The target is mycoredoxin: MDFTPESGTITMFSTTWCGYCNRLKKQLDAKGIGYNEVNIEEVEGTAELVEKLNGGNQTVPTVLFPDGTAATNPSAAEVEKRLAA

The starting design is a 63-residue minibinder: YDIDFEQVDSMDDFQDAMDAQVDRILRDNGFDPKDEELSDRVFAILWDRYHEEFREHMRRLNQ

This is the structural model for those sequences.
């Protein structure tokens, strides 16, 4: 199970009613940053994956970067900065 | 700075209402509404205050 995104994009783990997820998506759209959204309530095994990435919780949004690292509830500026690094 | 749930039928509607209030709060206090760090902090406060009410509102609509 491999959700690692292509260079220049991210994978965002979300749920349907996540205000922070929806806000982050709008901010990324405004910056022209592409993302693959994965709803952890709909895709089996992804809630557990997020738990591993976050060190024990299923907090969303959780962002997976092309280098295989993850961030828990990052700002859009933080996402942009890490993609440019 | 209250949110009027009578016009909120979706996550997008709630987000639009939240964004408008974030903008208004920043402008009323002399801050730049495009300051993402500050607007994120205001959003977090409003989300913490209203997300349970939003969820309950949506649950009632889905009867």
């Amino acid at each position: 199970m491999d959700f690692t995104p292509e260079s220049g994009t991210i994978t965002m783990f979300s749920t349907t009613w996540c205000g922070y997820c929806n806000r982050l998506k709008k901010q990324l759209d405004a910056k022209g940053i592409g993302y693959n959204e994965v709803n952890i309530e709909e895709v089996e095994g992804t809630a557990e994956l997020v738990e591993k990435l976050n060190g024990g919780n299923q907090t969303v949004p959780t962002v997976l970067f092309p280098d295989g690292t993850a961030a828990t509830n990052p700002s859009a500026a933080e996402v942009e900065k890490r993609l440019a690094a | 700075y209250d949110i009027d749930f009578e016009q909120v039928d979706s996550m997008d509607d709630f987000q639009d209402a939240m964004d408008a209030q974030v903008d208004r709060i920043l402008r009323d206090n002399g801050f730049d509404p495009k300051d993402e760090e500050l607007s994120d902090r205001v959003f977090a406060i409003l989300w913490d205050r209203y997300h349970e009410e939003f969820r309950e509102h949506m649950r009632r609509l889905n009867q």

The site on the target has a largely nonpolar patch, made of Trp17 and Cys18 in a loop and Gly19 and Tyr20 in a helix. Beyond it runs a polar, positively charged stretch of Asn22, Arg23, Lys26, Gln27 and Lys31. The binder faces these with two helices, the first carrying Met11 to Asp19 and the second Glu36 to Met58.

All structures and outcomes here come from computation, not measurement. Each variant swaps binder residues in the baseline, the best design so far.

What happens with glutamate in place of Gln15, tyrosine in place of Asp40 and serine in place of Phe43? Gln15 hydrogen-bonds to target Asn22, Asp40 pairs with Arg23 and hydrogen-bonds to Gln27, and Phe43 lies against Gly19, Tyr20 and Arg23. The variant is predicted to bind far more weakly and cannot be placed reliably. Losing both an aromatic ring and a salt bridge may be why.

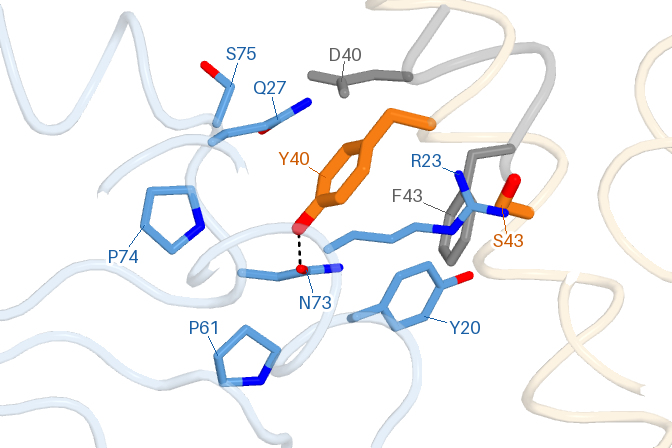
Tyrosine in place of Asp40 and serine in place of Phe43 near target Tyr20, Arg23 and Gln27, with old side chains gray, new ones orange and target residues blue. The close-ups each come from a single predicted structure, whose polar contacts are dashed; the discussion ignores those that don't recur across predictions.

How about serine in place of Asp19, leucine in place of Glu36 and valine in place of Phe54? Asp19 forms salt bridges with target Arg23 and Lys26, Glu36 forms one with Lys31, and Phe54 rests on Trp17. The swaps are predicted to be harmful. Val54 still reaches Trp17, but the salt bridges vanish, as do hydrogen bonds from binder Gln15 and Ser39, which probably contributes.

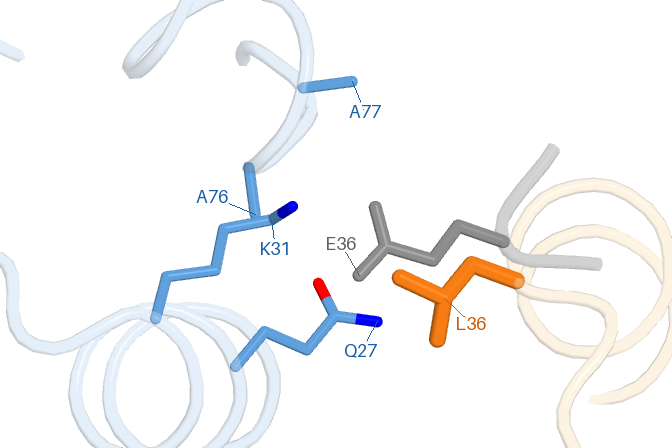
Leucine in place of Glu36, with target Gln27 and Lys31.

What of phenylalanine in place of Glu36, tyrosine in place of Phe54 and lysine in place of Arg55? Glu36 pairs with target Lys31, and the other two touch Trp17. Predicted binding is much weaker, and there is no dependable model of the complex to show why.

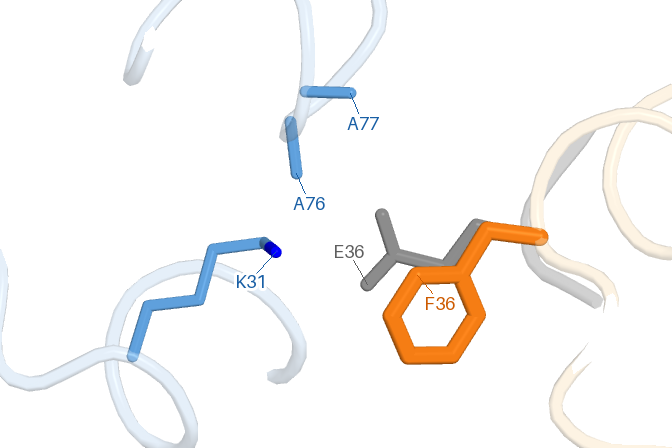
Phenylalanine in place of Glu36, overlaid on the baseline's pose near target Lys31.

How does the binder take serine in place of Ala44, valine in place of Trp47 and tyrosine in place of Phe54? Ala44 and Trp47 meet target Tyr20, Trp47 also covers Gly19, and Phe54 meets Trp17. It is predicted to bind more weakly. Val47 keeps Tyr20 but misses Gly19, and binder Gln15, Ser39 and Arg55 lose contacts. Glycine leaves backbone exposed, which a broad ring plausibly covers better than valine.

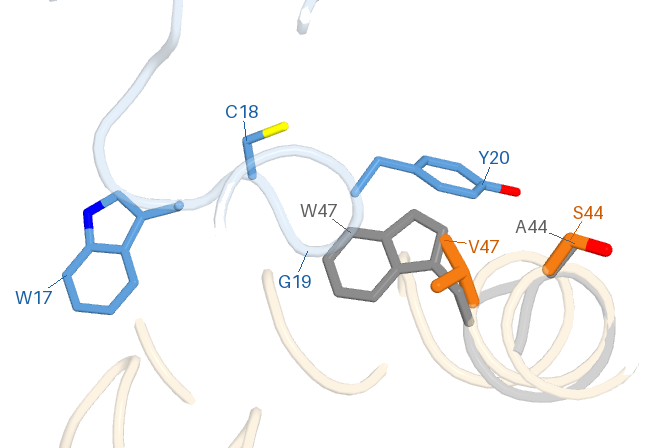
Valine in place of Trp47 and serine in place of Ala44, with target Gly19 and Tyr20.

And glutamine in place of Glu36, valine in place of Ala44 and phenylalanine in place of Trp47? The first position faces target Lys31 and the others Tyr20. These swaps are predicted to be harmful. The binder's placement becomes uncertain, so a lost charge pair and a poorer fit around Tyr20 are only possible causes.

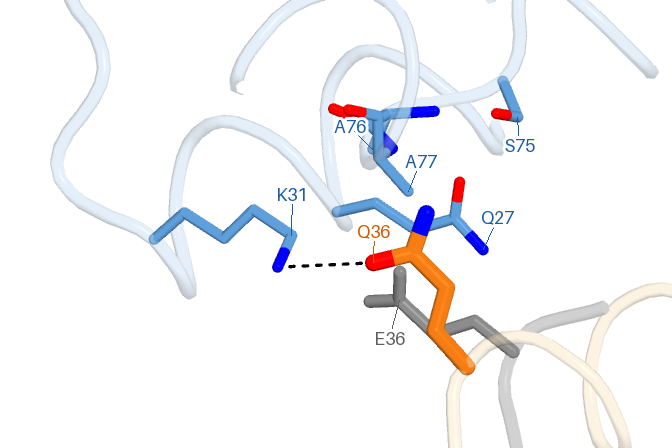
Glutamine in place of Glu36, near target Gln27 and Lys31.

What comes of glutamine in place of Met11 and isoleucine in place of Glu36? Met11 nestles against target Trp17 and Asn22, while Glu36 pairs with Lys31. The variant is predicted to bind more weakly. Gln11 keeps both neighbours, Ile36 only grazes Gln27, and one hydrogen bond is traded for another elsewhere. A polar amide may suit the face of Trp17 less well than methionine does.

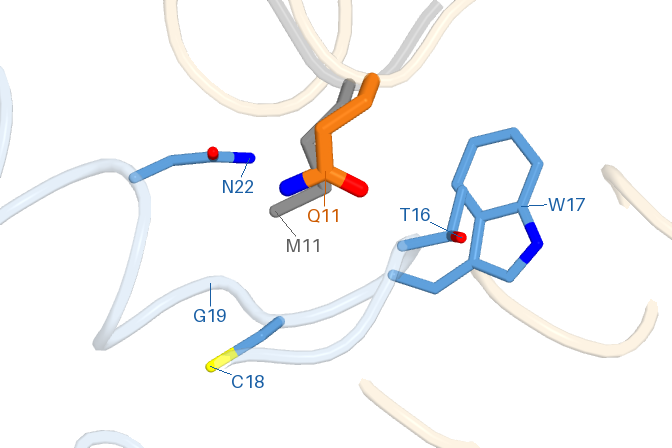
Glutamine in place of Met11, beside target Trp17 and Asn22.

What about tyrosine in place of Gln15, glutamate in place of Trp47 and alanine in place of Asp48? Gln15 touches target Asn22, Arg23 and Lys26, Trp47 covers Gly19 and Tyr20, and Asp48 has no lasting partner. Weaker binding is predicted. Tyr15 shifts to Gly19, giving up the Asn22 hydrogen bond, and Glu47 keeps only Tyr20, likely a poor setting for a charge.

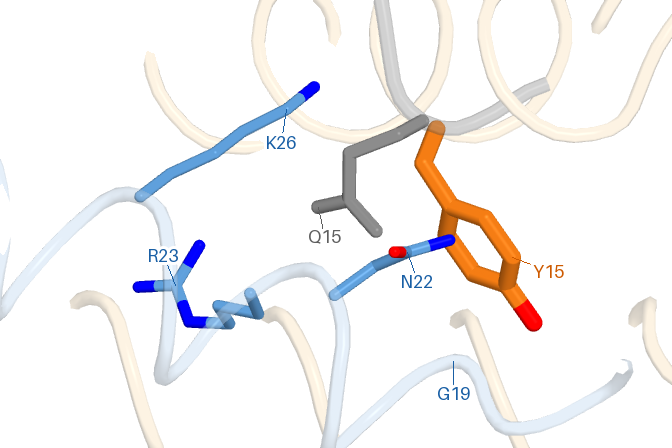
Tyrosine in place of Gln15, with target Gly19, Asn22, Arg23 and Lys26.

How do serine in place of Asp19 and methionine in place of Arg55 fare? Asp19 bridges target Arg23 and Lys26, and Arg55 leans on Trp17. The pair is predicted to be harmless, and the baseline stays. Met55 still meets Trp17. Ser19 has no partner, but binder Asp12 takes over Lys26 from Asp16, suggesting that neighbouring acids can cover for one another.

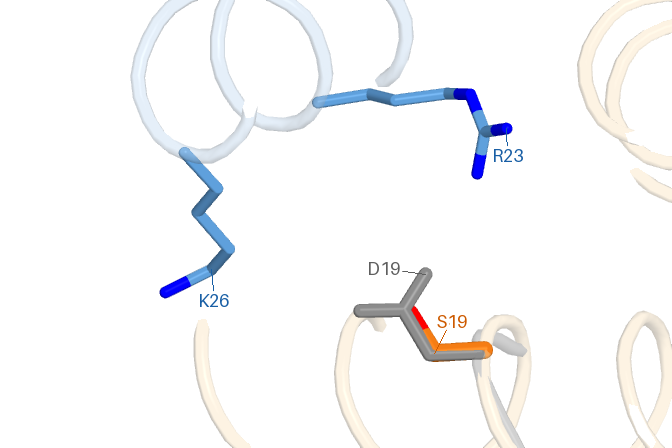
Serine in place of Asp19, with target Arg23 and Lys26.

What follows from aspartate in place of Ser39, isoleucine in place of Ala44 and leucine in place of Met58? Ser39 hydrogen-bonds to target Arg23, Ala44 abuts Tyr20 and Met58 touches Trp17. The set is predicted to be very harmful, leaving no trustworthy pose. Branched side chains may fit badly against the two rings.

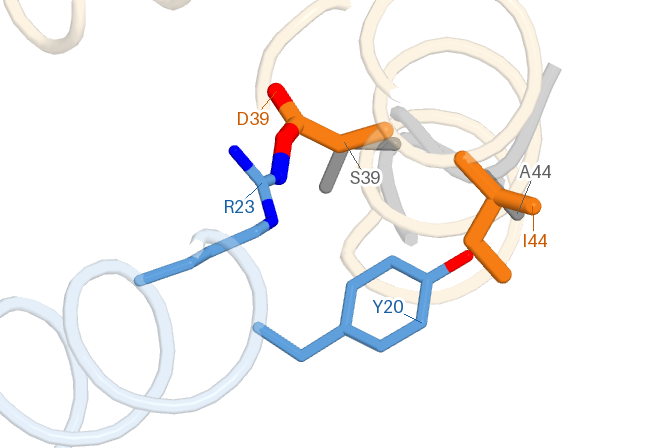
Aspartate in place of Ser39 and isoleucine in place of Ala44, near target Tyr20 and Arg23.

What happens with proline in place of Tyr1, arginine in place of Asp9 and arginine in place of Glu52? The first two sit in loop regions and the third in the second helix, none in steady contact with the target. The variant is predicted to bind more tightly and becomes the baseline. The new residues make no steady contact either, so contacts do not explain the gain.

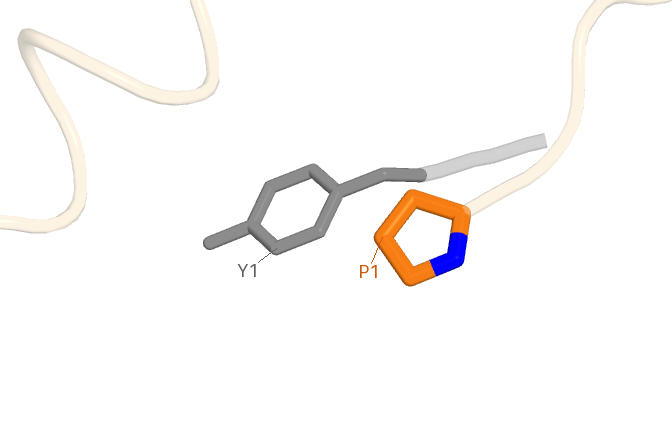
Proline in place of Tyr1, with no target residue close enough to draw.

How about glutamate in place of Asp16, methionine in place of Glu36 and lysine in place of Arg55? The acids pair with target Lys26 and Lys31 respectively, and Arg55 touches Trp17. Predicted binding is about the same, and the swaps are not kept. Met36 settles against Gln27, Lys55 stays on Trp17 and binder Asp12 picks up Lys26, perhaps offsetting the lost salt bridges.

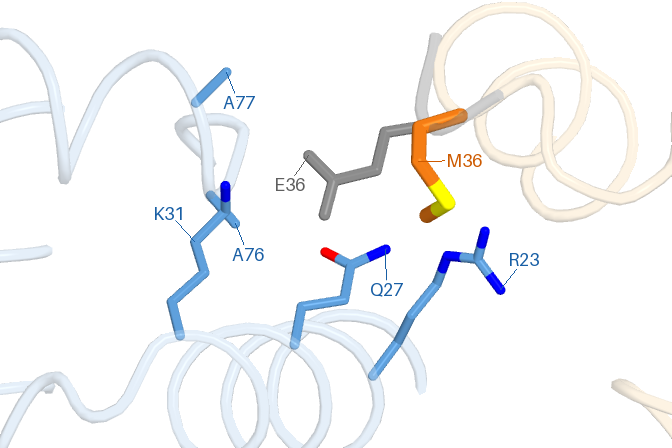
Methionine in place of Glu36, with target Arg23, Gln27 and Lys31.

What of arginine in place of Gln7 and aspartate in place of Glu37? Neither position, one in a loop and one in the second helix, engages the target. The swaps are predicted to be harmless but are not carried forward. Both new side chains remain without target partners.

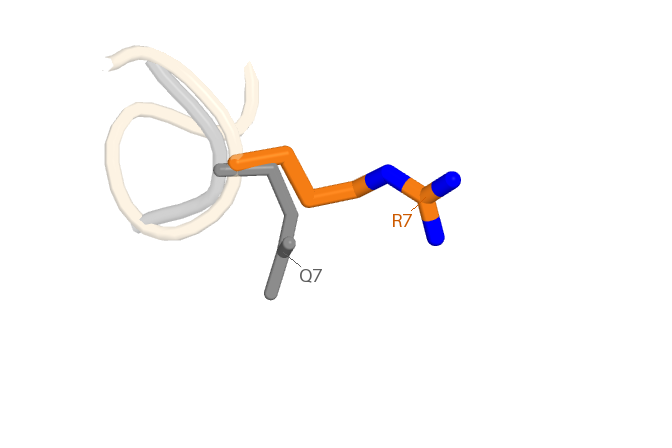
Arginine in place of Gln7, with no target residue near enough to show.

How does the binder take tyrosine in place of Asp40 and phenylalanine in place of Ala44? Asp40 holds target Arg23 and Gln27, and Ala44 sits against Tyr20. It is predicted to bind far more weakly, with no reliable placement. Two added rings a helical turn apart may crowd Tyr20.

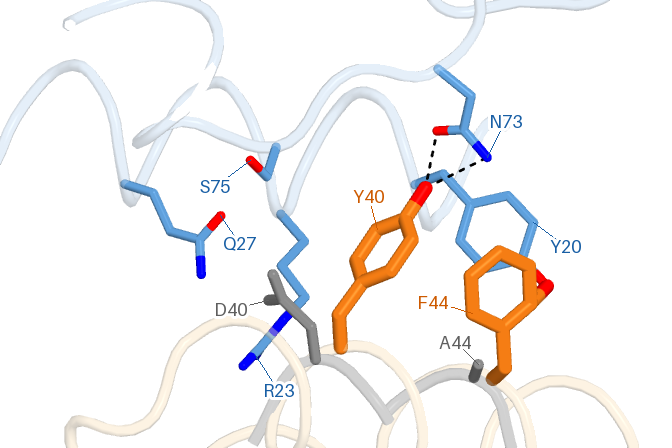
Tyrosine in place of Asp40 and phenylalanine in place of Ala44, near target Tyr20, Arg23 and Gln27.

And aspartate in place of Phe43 with tryptophan in place of Arg55? Phe43 covers target Gly19, Tyr20 and Arg23, while Arg55 borders Trp17. The pair is predicted to be very harmful, and the pose is uncertain. Burying a charge where the ring was is probably costly, though the tryptophan may contribute.

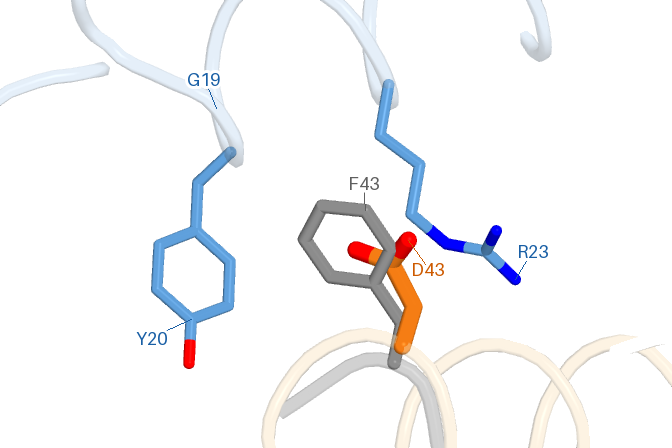
Aspartate in place of Phe43, overlaid on the baseline's pose with target Gly19, Tyr20 and Arg23.

What comes of aspartate in place of Arg9, glutamate in place of Gln15 and glutamate in place of Trp47? Arg9 has no target partner, Gln15 now touches target Asn22 and Lys26, and Trp47 covers Gly19 and Tyr20. Much weaker binding is predicted, without a dependable complex. Lost aromatic cover is again a plausible cause, though it is not isolated.

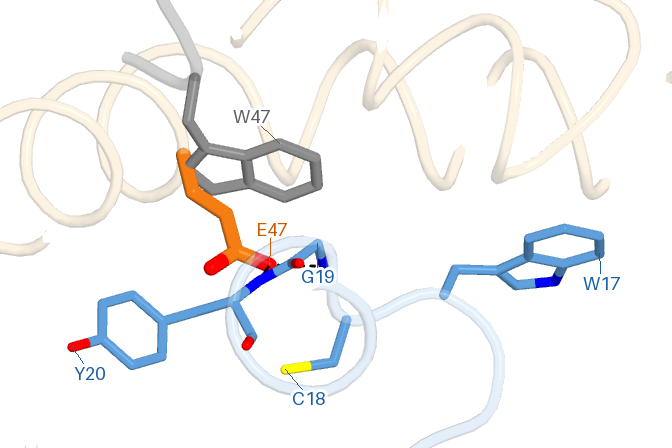
Glutamate in place of Trp47, with target Trp17, Gly19 and Tyr20.

How do glutamine in place of Asp16 and phenylalanine in place of Asp40 fare? Asp16 pairs with target Lys26, and Asp40 with Arg23 and Gln27. The swaps are predicted to be harmless, and the baseline stands. Gln16 has no partner, but Phe40 lies against Tyr20 and Arg23, and binder Glu36 turns from Lys31 to Arg23. Packing and a substitute salt bridge seem to compensate.

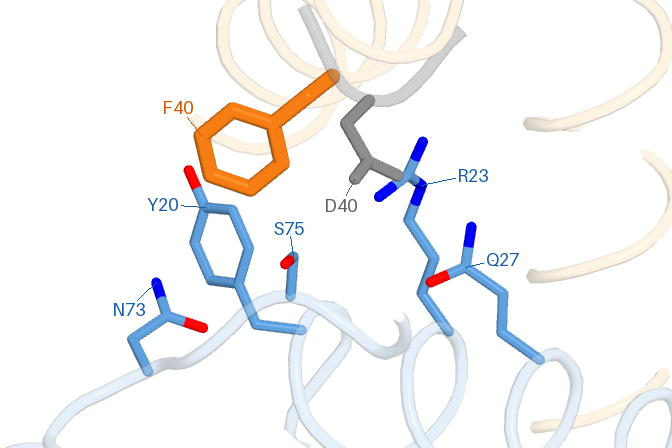
Phenylalanine in place of Asp40, beside target Tyr20, Arg23 and Gln27.

What about lysine in place of Asp40 and leucine in place of Met58? Asp40 engages target Arg23 and Gln27, and Met58 rests on Trp17. The variant is predicted to bind far more weakly and has no settled pose. Lysine may repel Arg23, but Leu58 also appears in an earlier large loss and could share the blame.

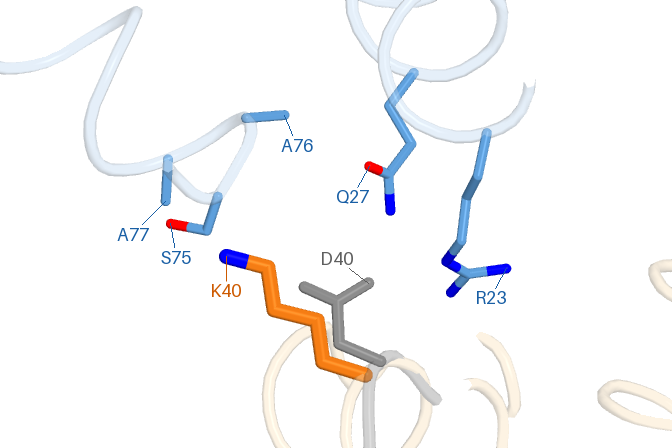
Lysine in place of Asp40, overlaid on the baseline's pose near target Arg23 and Gln27.

What follows from aspartate in place of Glu6 and isoleucine in place of Val22? Glu6 is in a loop and Val22 in the first helix, neither steadily touching the target. The variant is predicted to bind far more tightly and becomes the baseline. Ile22 just brushes target Arg23 and binder Met11 gains target Cys18, while binder Gln15, Asp19 and Ser39 shed contacts. The helices may sit a little differently, but the contacts do not explain so large a gain.

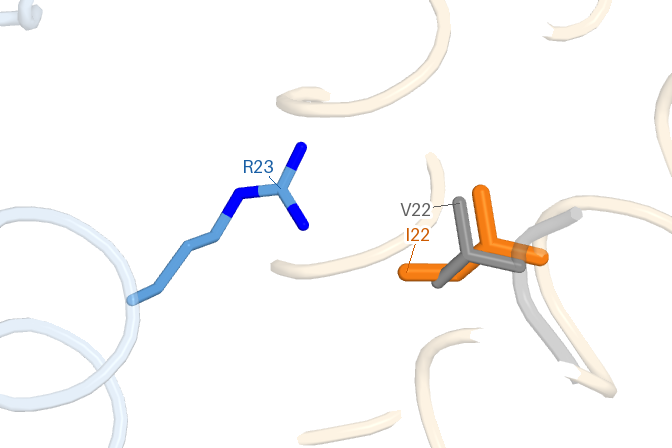
Isoleucine in place of Val22, with target Arg23.

This is the best design overall, predicted to bind far more tightly than the start and carrying Pro1, Asp6, Arg9, Ile22 and Arg52: PDIDFDQVRSMDDFQDAMDAQIDRILRDNGFDPKDEELSDRVFAILWDRYHREFREHMRRLNQ

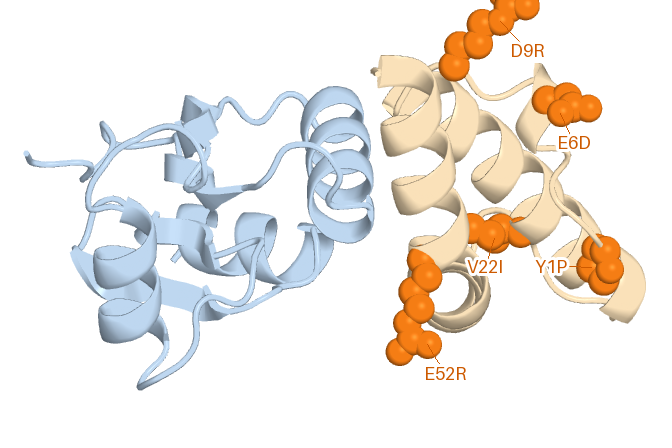
The final complex, with the target pale blue, the binder pale orange and side chains that differ from the start as orange spheres.

The predictions favor a binder that covers the target's nonpolar patch with aromatic rings and flexible hydrophobic chains: Phe43 and Trp47 over target Gly19 and Tyr20, and Met11, Phe54 and Met58 around Trp17. They also favor a small Ala44 beside target Tyr20 and a neutral Gln15 near Arg23 and Lys26. Every variant altering these positions fares worse, although none changes just one residue.

Along the charged stretch they favor acids, with binder Asp19 and Asp40 facing target Arg23 and Glu36 facing Lys31. Individual salt bridges appear replaceable when other contacts compensate. The predictions argue against small or charged residues at binder positions 43 and 47, bulk at 44, and probably a positive charge at 40. Both predicted gains come from leaving the interface residues in place and changing positions outside the original contact surface.